Engineer: The target is a 2Fe-2S iron-sulfur cluster binding domain-containing protein from Oxalobacteraceae.

Its sequence: MTKNNVKYQLMLVPGGICCELQPDKTVLENAQEQGISLPSSCRNGTCRACLCQSLHGQYRFTIEWPGLSLEEKQDGWILPCVTVASSDLSLLQPLAKRLHVVSEPG

The starting minibinder: NPPSKKEREEAFELMKEMVDYILKYSRKKIEKIIKNEAHKYKSKEDLKRKLREKLEKVLLRIRYRYLGAYIKDDEEVKRMIRKKLRKFFKSLN

Structure prediction before any mutation:
């Protein structure tokens, strides 16, 4: 698959928020660029503020040592700030919000 | 400041909804595990029990991860989880 033609879909449940996942960006980057707020802080995989449960799909981490234990990885925990999708993804993230685009006055 | 009664009720309902989603997404995977791996255990029921225990642990971790500040009484959540897990495992093919 060419890198520019591959697009996946993110589904955030229970809220039902969806967005497109381009595989050259992290899950967090994709969401933020499309006006979706997800918990985050350090953005480098160490603080676990973005920790969430994956329900379905395939992915890889952008760093060798994400702040996840082996048991957490086996149980489907991911860090969207250092996760890149390799398929459509469904994530359990009740804290996700779709942000309204606001034109600022002058 | 502790969460209000309304906030605690909303958190409990959200927890129920999250459990339902996890079970929905887990059903086919769990059925496949039981079909393909039961021979490795003392019985099919032994495997189901171990899967139920593991899934309960995951669900309690979900409660702590997302709702820790909003749910004061873990025993109500545990009872709800156990009831949903009993129904889930009875409904498997």
């Amino acid at each position: 698959m060419t890198k520019n033609n591959v697009k996946y879909q993110l589904m955030l449940v229970p809220g039902g928020i969806c967005c497109e996942l381009q595989p050259d960006k992290t899950v967090l980057e994709n969401a933020q660029e499309q006006g979706i707020s997800l918990p985050s802080s350090c953005r480098n995989g160490t603080c676990r503020a973005c920790l969430c449960q994956s329900l379905h799909g395939q992915y890889r981490f952008t760093i060798e040592w994400p702040g996840l234990s082996l048991e957490e990885k086996q149980d489907g925990w991911i860090l969207p700030c250092v996760t890149v999708a390799s398929s459509d993804l469904s994530l359990l993230q009740p804290l996700a919000k779709r942000l309204h685009v606001v034109s600022e006055p002058g | 400041n502790p969460p209000s009664k309304k906030e605690r009720e909303e958190a409990f309902e959200l927890m129920k909804e999250m459990v339902d989603y996890i079970l929905k997404y887990s059903r086919k995977k769990i059925e496949k595990i039981i079909k393909n791996e039961a021979h490795k255990y003392k019985s099919k029921e032994d495997l189901k029990r171990k899967l139920r225990e593991k899934l309960e642990k995951v669900l309690l971790r979900i409660r702590y991860r997302y709702l820790g500040a909003y749910i004061k009484d873990d025993e109500e959540v545990k009872r709800m989880i156990r009831k949903k897990l009993r129904k889930f495992f009875k409904s498997l093919n």

Analyst: All structures and effects on binding discussed here are computed by a model, not measured.

Engineer: How does R65Y, in the binder's second helix, fare?

Analyst: It scores below the starting design, which remains the baseline. Binder R65 lies against target L51 and W77 and hydrogen-bonds to the backbone of A49 and L51. Tyrosine keeps the packing but trades those bonds for one to target E72. Meanwhile binder Y25 leaves target H56 and S90 and bonds to the L55 backbone. In this setting, the new contacts apparently do not repay the lost ones.

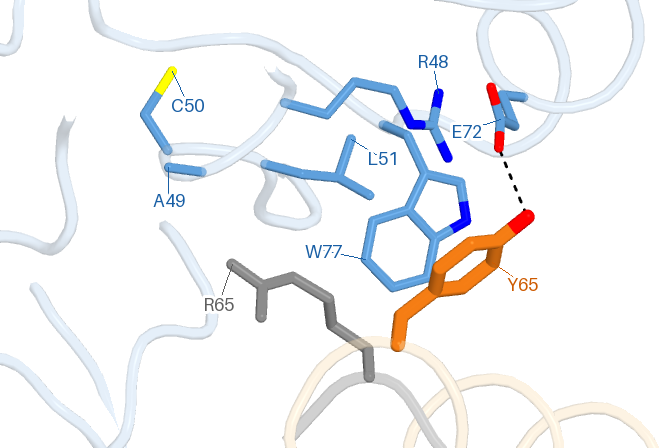
Binder R65Y beside target A49, L51, E72 and W77, with the old side chain in gray, the new one in orange and target residues in blue. Here and below, any dashes link polar atoms that lie close in one sampled model; the discussion ignores those that don't recur across predictions.

Engineer: What about Y25V, in the first helix?

Analyst: That candidate scores far below the baseline. The binder's tyrosine spans target L55, H56 and S90, and with valine there is no reliable prediction of how the proteins meet. A short, branched side chain probably cannot reach across that patch.

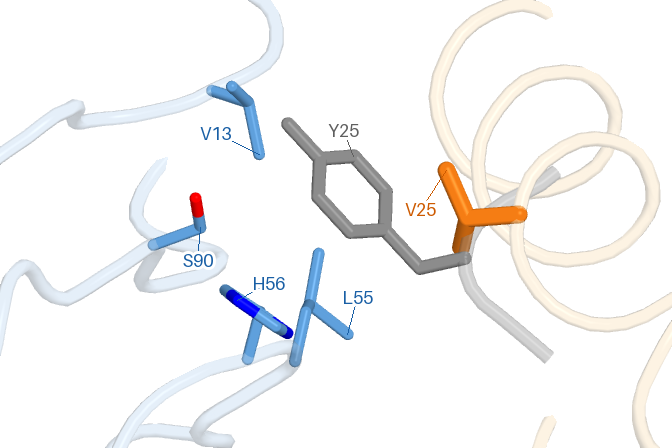
Binder Y25V with target V13, L55, H56 and S90.

Engineer: And Y21R, one turn earlier on that helix?

Analyst: It also scores far below. Binder Y21 covers target V13 and P14, a nonpolar spot where a strand runs into a loop. The arginine candidate has no dependable placement, plausibly because it brings a charge to side chains that cannot compensate for it.

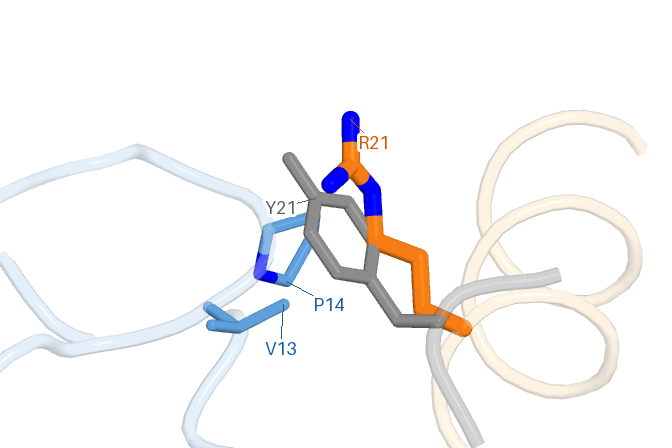
Binder Y21R next to target V13 and P14.

Engineer: What does I62W do in the second helix?

Analyst: It puts the score far below the baseline. Binder I62 nestles against target Q53, W77 and L92. Tryptophan is hydrophobic too, but much larger, so crowding is a reasonable guess. The modelled complex is too uncertain to confirm a clash.

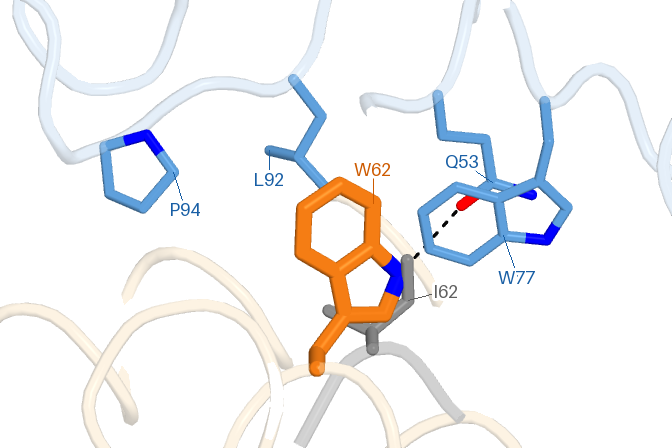
Binder I62W among target Q53, W77, L92 and P94.

Engineer: How about K57R, also in the second helix?

Analyst: This one scores above the baseline and is carried forward. Binder K57 has no consistent partner on the target, whereas arginine forms salt bridges with E71 and D75, on a helical stretch of the target. The charge is unchanged, so the benefit likely comes from arginine's reach and its broad guanidinium group, which can engage both carboxylates.

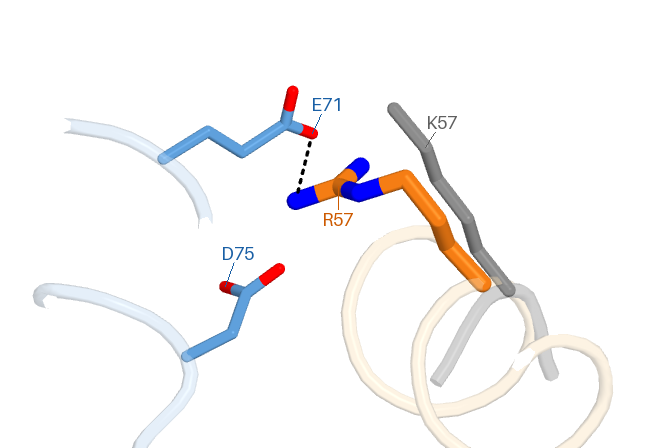
Binder K57R with target E71 and D75.

Engineer: With R57 in place, what happens with Y66I, further along that helix?

Analyst: The candidate scores far below the new baseline. Binder Y66 rests against target C52 and the stretch from L92 to L95, and hydrogen-bonds to the backbone of Q53 and L92. With isoleucine, the binder cannot be placed with confidence. Both the ring and the hydroxyl are gone, and this substitution cannot tell us which matters more.

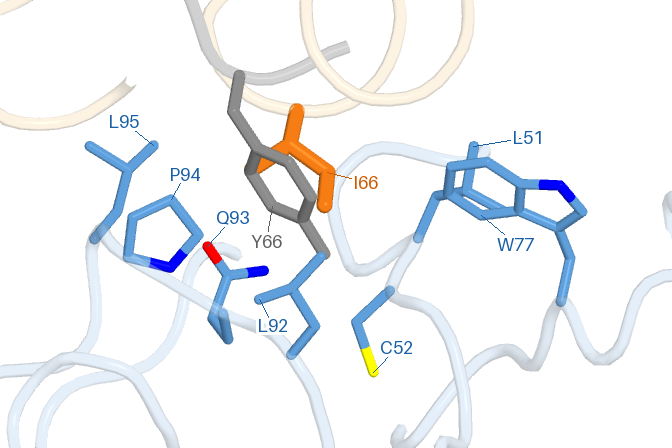
Binder Y66I with target C52, L92, Q93, P94 and L95.

Engineer: Take E17F+R65Y+Y66A, which alters the first and second helices together.

Analyst: That combination scores far below the baseline and yields no trustworthy complex. In the baseline, binder E17 touches target P14, binder R65 meets target A49, L51 and W77, and binder Y66 fills the site by target C52 and P94. Given Y66I, cutting the ring back to alanine is a likely cause, but the three effects cannot be separated.

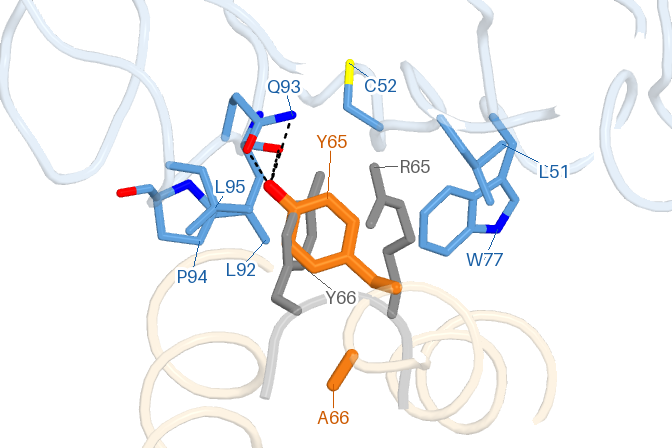
Binder R65Y and Y66A near target L51, C52, W77, L92 and P94.

Engineer: Where does K29F+R57Q+Y66S land, on the same two helices?

Analyst: Far below the baseline, with the binding geometry unresolved. Binder K29 has no regular target contact to lose. Glutamine at 57 removes the charge that pairs with target E71 and D75, and serine at 66 offers a hydroxyl without tyrosine's reach or packing surface. Either loss could hurt, and a cost from K29F cannot be excluded.

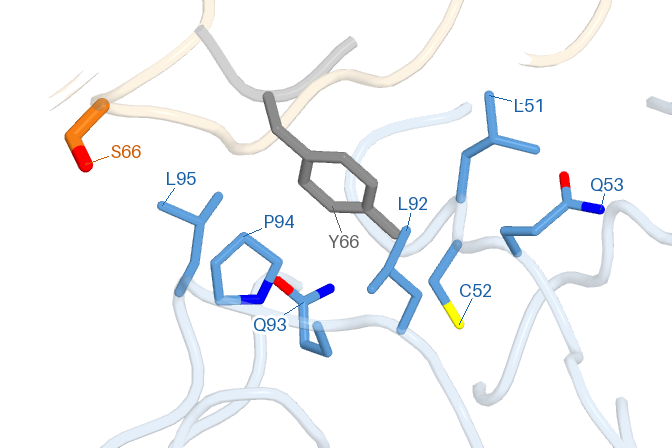
Binder Y66S, laid onto the earlier design's pose, with target C52, Q53, L92 and P94.

Engineer: And E17T+M18W+R65W, two in the first helix and one in the second?

Analyst: It scores far below the baseline as well. Binder E17 and M18 both touch target P14, and the methionine also reaches target L92 and P94. A rigid tryptophan may fit poorly where that flexible chain lies, while another at 65 may forfeit arginine's bonds to the target backbone. Without a credible arrangement for this candidate, no one substitution can be blamed.

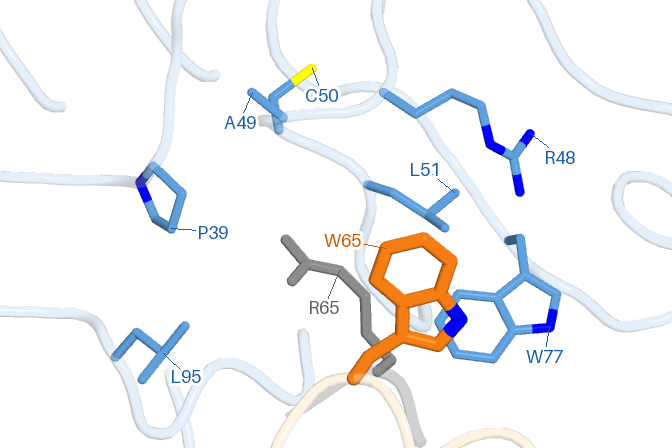
Binder R65W, superimposed on the earlier design's pose, with target R48, A49, L51 and W77.

Engineer: What comes of K54L+R57K+I62T, all in the second helix?

Analyst: The score falls far below the baseline, and no convincing complex emerges. Leucine cannot keep binder K54's salt bridge to target D75, and R57K undoes the earlier gain at target E71 and D75. Threonine puts a smaller, more polar group where binder I62 meets target Q53, W77 and L92. Weaker charge pairing and poorer packing may both contribute.

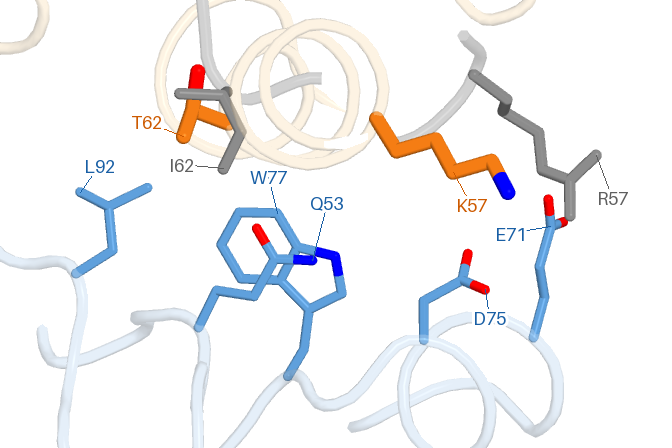
Binder I62T and R57K with target Q53, E71, D75, W77 and L92.

Engineer: How does Y66W compare?

Analyst: It scores about level with the baseline, so tyrosine stays. Tryptophan keeps the packing against target C52, Q93, P94 and L95, but gives up the L92 contact and the backbone hydrogen bonds. Binder R57 also loses its salt bridge to target E71. Set beside Y66I, this suggests that a broad aromatic face matters more at 66 than the hydroxyl does.

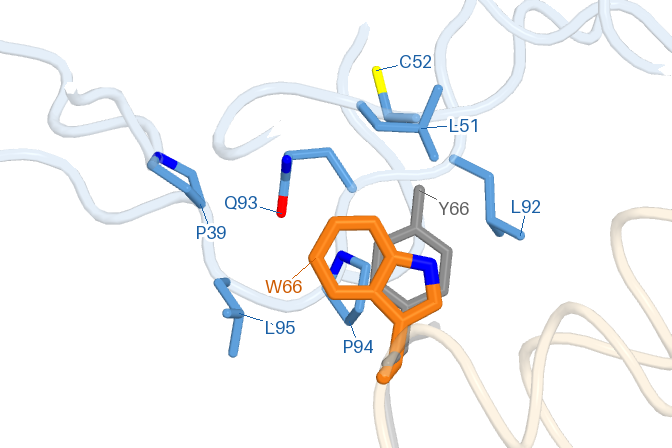
Binder Y66W beside target C52, L92, Q93, P94 and L95.

Engineer: What about R65Y alone, on the baseline that carries R57?

Analyst: Here it scores above the baseline and is kept alongside K57R. As before, tyrosine lies against target L51 and W77 and replaces arginine's backbone bonds with a hydrogen bond to E72. Its neighbors respond differently, though. Binder R61 is no longer close to the positive target R48 and gains salt bridges with target E71 and D75, while binder I22 picks up target L55. Binder M18 loses target P14, and binder K54 loses its bridge to target D75.

The two R65Y candidates differ only at 57, so the value of this tyrosine depends on its context. Perhaps R57 helps the helix settle where charge pairing is better.

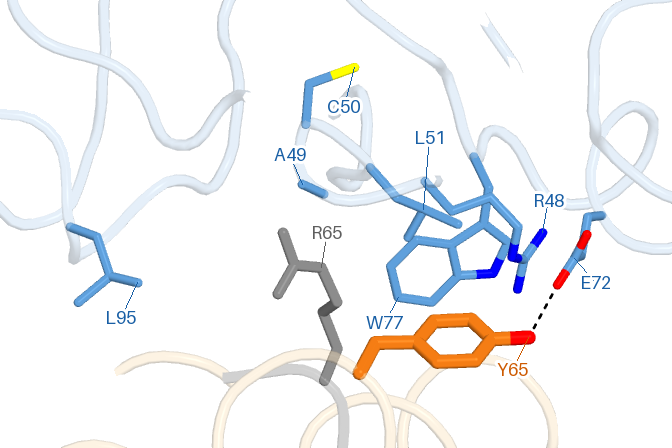
Binder R65Y with target R48, A49, L51, E72 and W77.

Engineer: How does V58R, in the second helix, turn out?

Analyst: It scores far below the baseline. Binder V58 sits against target D75, yet arginine forms no salt bridge there and instead hydrogen-bonds to target Q53. Binder R57 loses its hold on target E71, and binder K54 comes off D75. Binder I62 regains packing with target Q53, W77 and L92, evidently without making up the difference. The long side chain seems to disturb its neighbors' fit at the acidic patch.

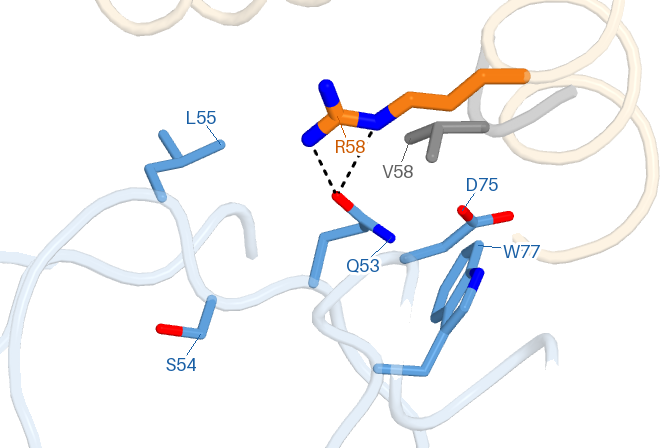
Binder V58R near target Q53, S54, L55, D75 and W77.

Engineer: Consider Y21L+Y64Q+D74E, in the binder's first, second and third helices respectively.

Analyst: Together they score above the baseline, and all three are carried forward. Leucine at 21 covers target V13 and P14 as tyrosine does, consistent with that spot suiting a nonpolar side chain without needing a ring. Binder positions 64 and 74 make no persistent target contact before or after. The contacts therefore do not explain the gain, and no single substitution can take the credit.

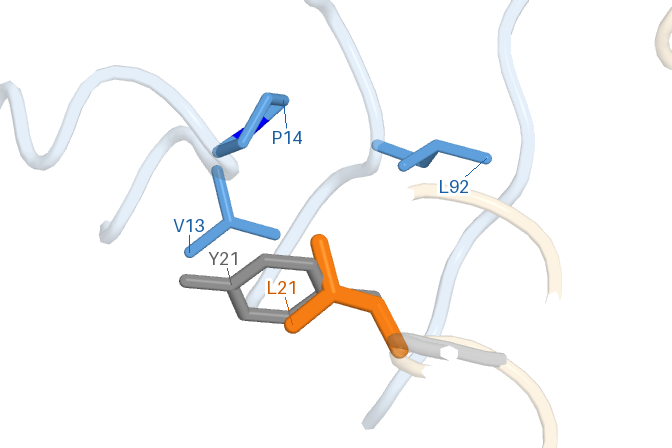
Binder Y21L with target V13, P14 and L92.

Engineer: What is the effect of Y65H in the second helix?

Analyst: Histidine scores below the baseline. It still lies against target L51 and W77, but bonds to the L51 backbone in place of E72. Binder R61 is again near the like charge of target R48, and binder I22, K54 and R57 lose packing contacts. Salt bridges do form from binder K54 to target D75 and from binder R61 to target E72, but the repulsion and lost packing may outweigh them.

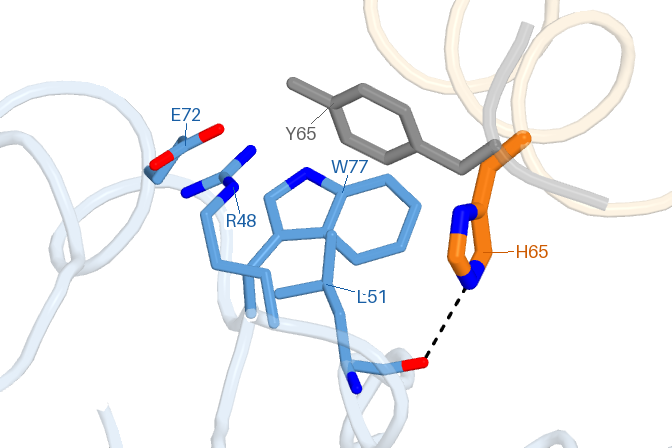
Binder Y65H beside target R48, L51, E72 and W77.

Engineer: And Y25E in the first helix?

Analyst: That scores below the baseline. Binder Y25 touches target L55 and S90, while glutamate keeps only L55. As with valine, the likely shortcoming is that it covers less of this surface than the ring does.

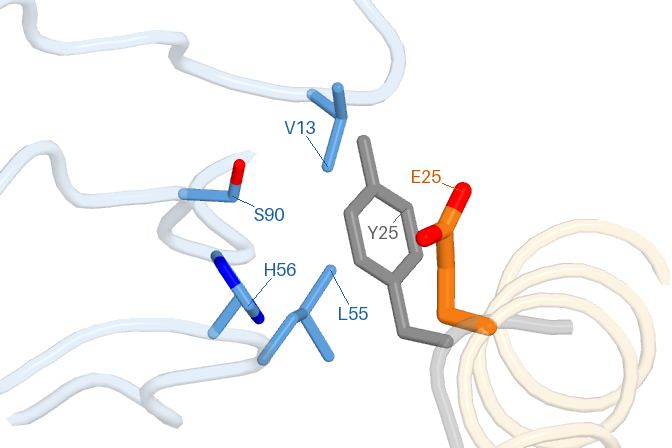
Binder Y25E with target V13, L55, H56 and S90.

Engineer: Which design is best overall?

Analyst: The one carrying Y21L+K57R+Y64Q+R65Y+D74E. It scores far above the start, and its interface is predicted with confidence.

Its sequence: NPPSKKEREEAFELMKEMVDLILKYSRKKIEKIIKNEAHKYKSKEDLKRKLREKLERVLLRIRQYYLGAYIKDEEEVKRMIRKKLRKFFKSLN

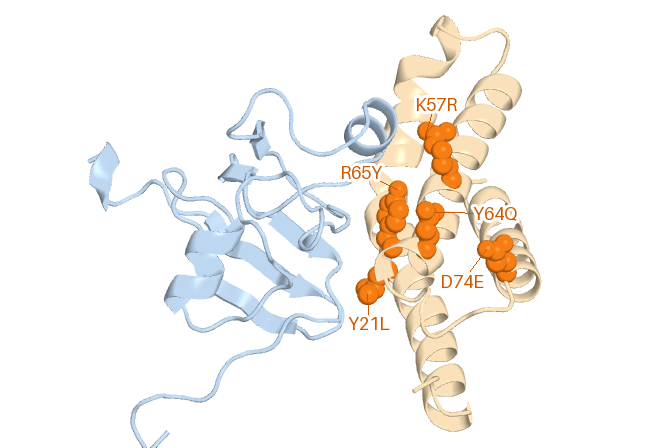
The whole final complex, with the target in pale blue, the binder in pale orange and side chains that differ from the start as orange spheres.

Engineer: What does this target want from a binder?

Analyst: The predictions favor a largely nonpolar face on the first helix. Binder L14, M18, L21 and I22, with E17 alongside, cover target V13, P14, L55, L92 and P94. Position 21 accepts leucine or tyrosine, while 25 does best with tyrosine against target L55 and S90.

On the second helix, they favor positive side chains at 54, 57 and 61 facing target E71 and D75, with arginine preferred to lysine at 57. Position 66 calls for a large aromatic, tyrosine or tryptophan, beside target C52 and P94. Tyrosine at 65 suits target L51, W77 and E72, but comes out ahead only with R57 present.

They disfavor losing the ring at 25 or 66, placing arginine at 21, and replacing the compact V58 or I62 with arginine or tryptophan respectively. Even beside an acidic patch, an added positive charge can lower predicted binding, so each substitution needs judging together with what happens to its neighbors.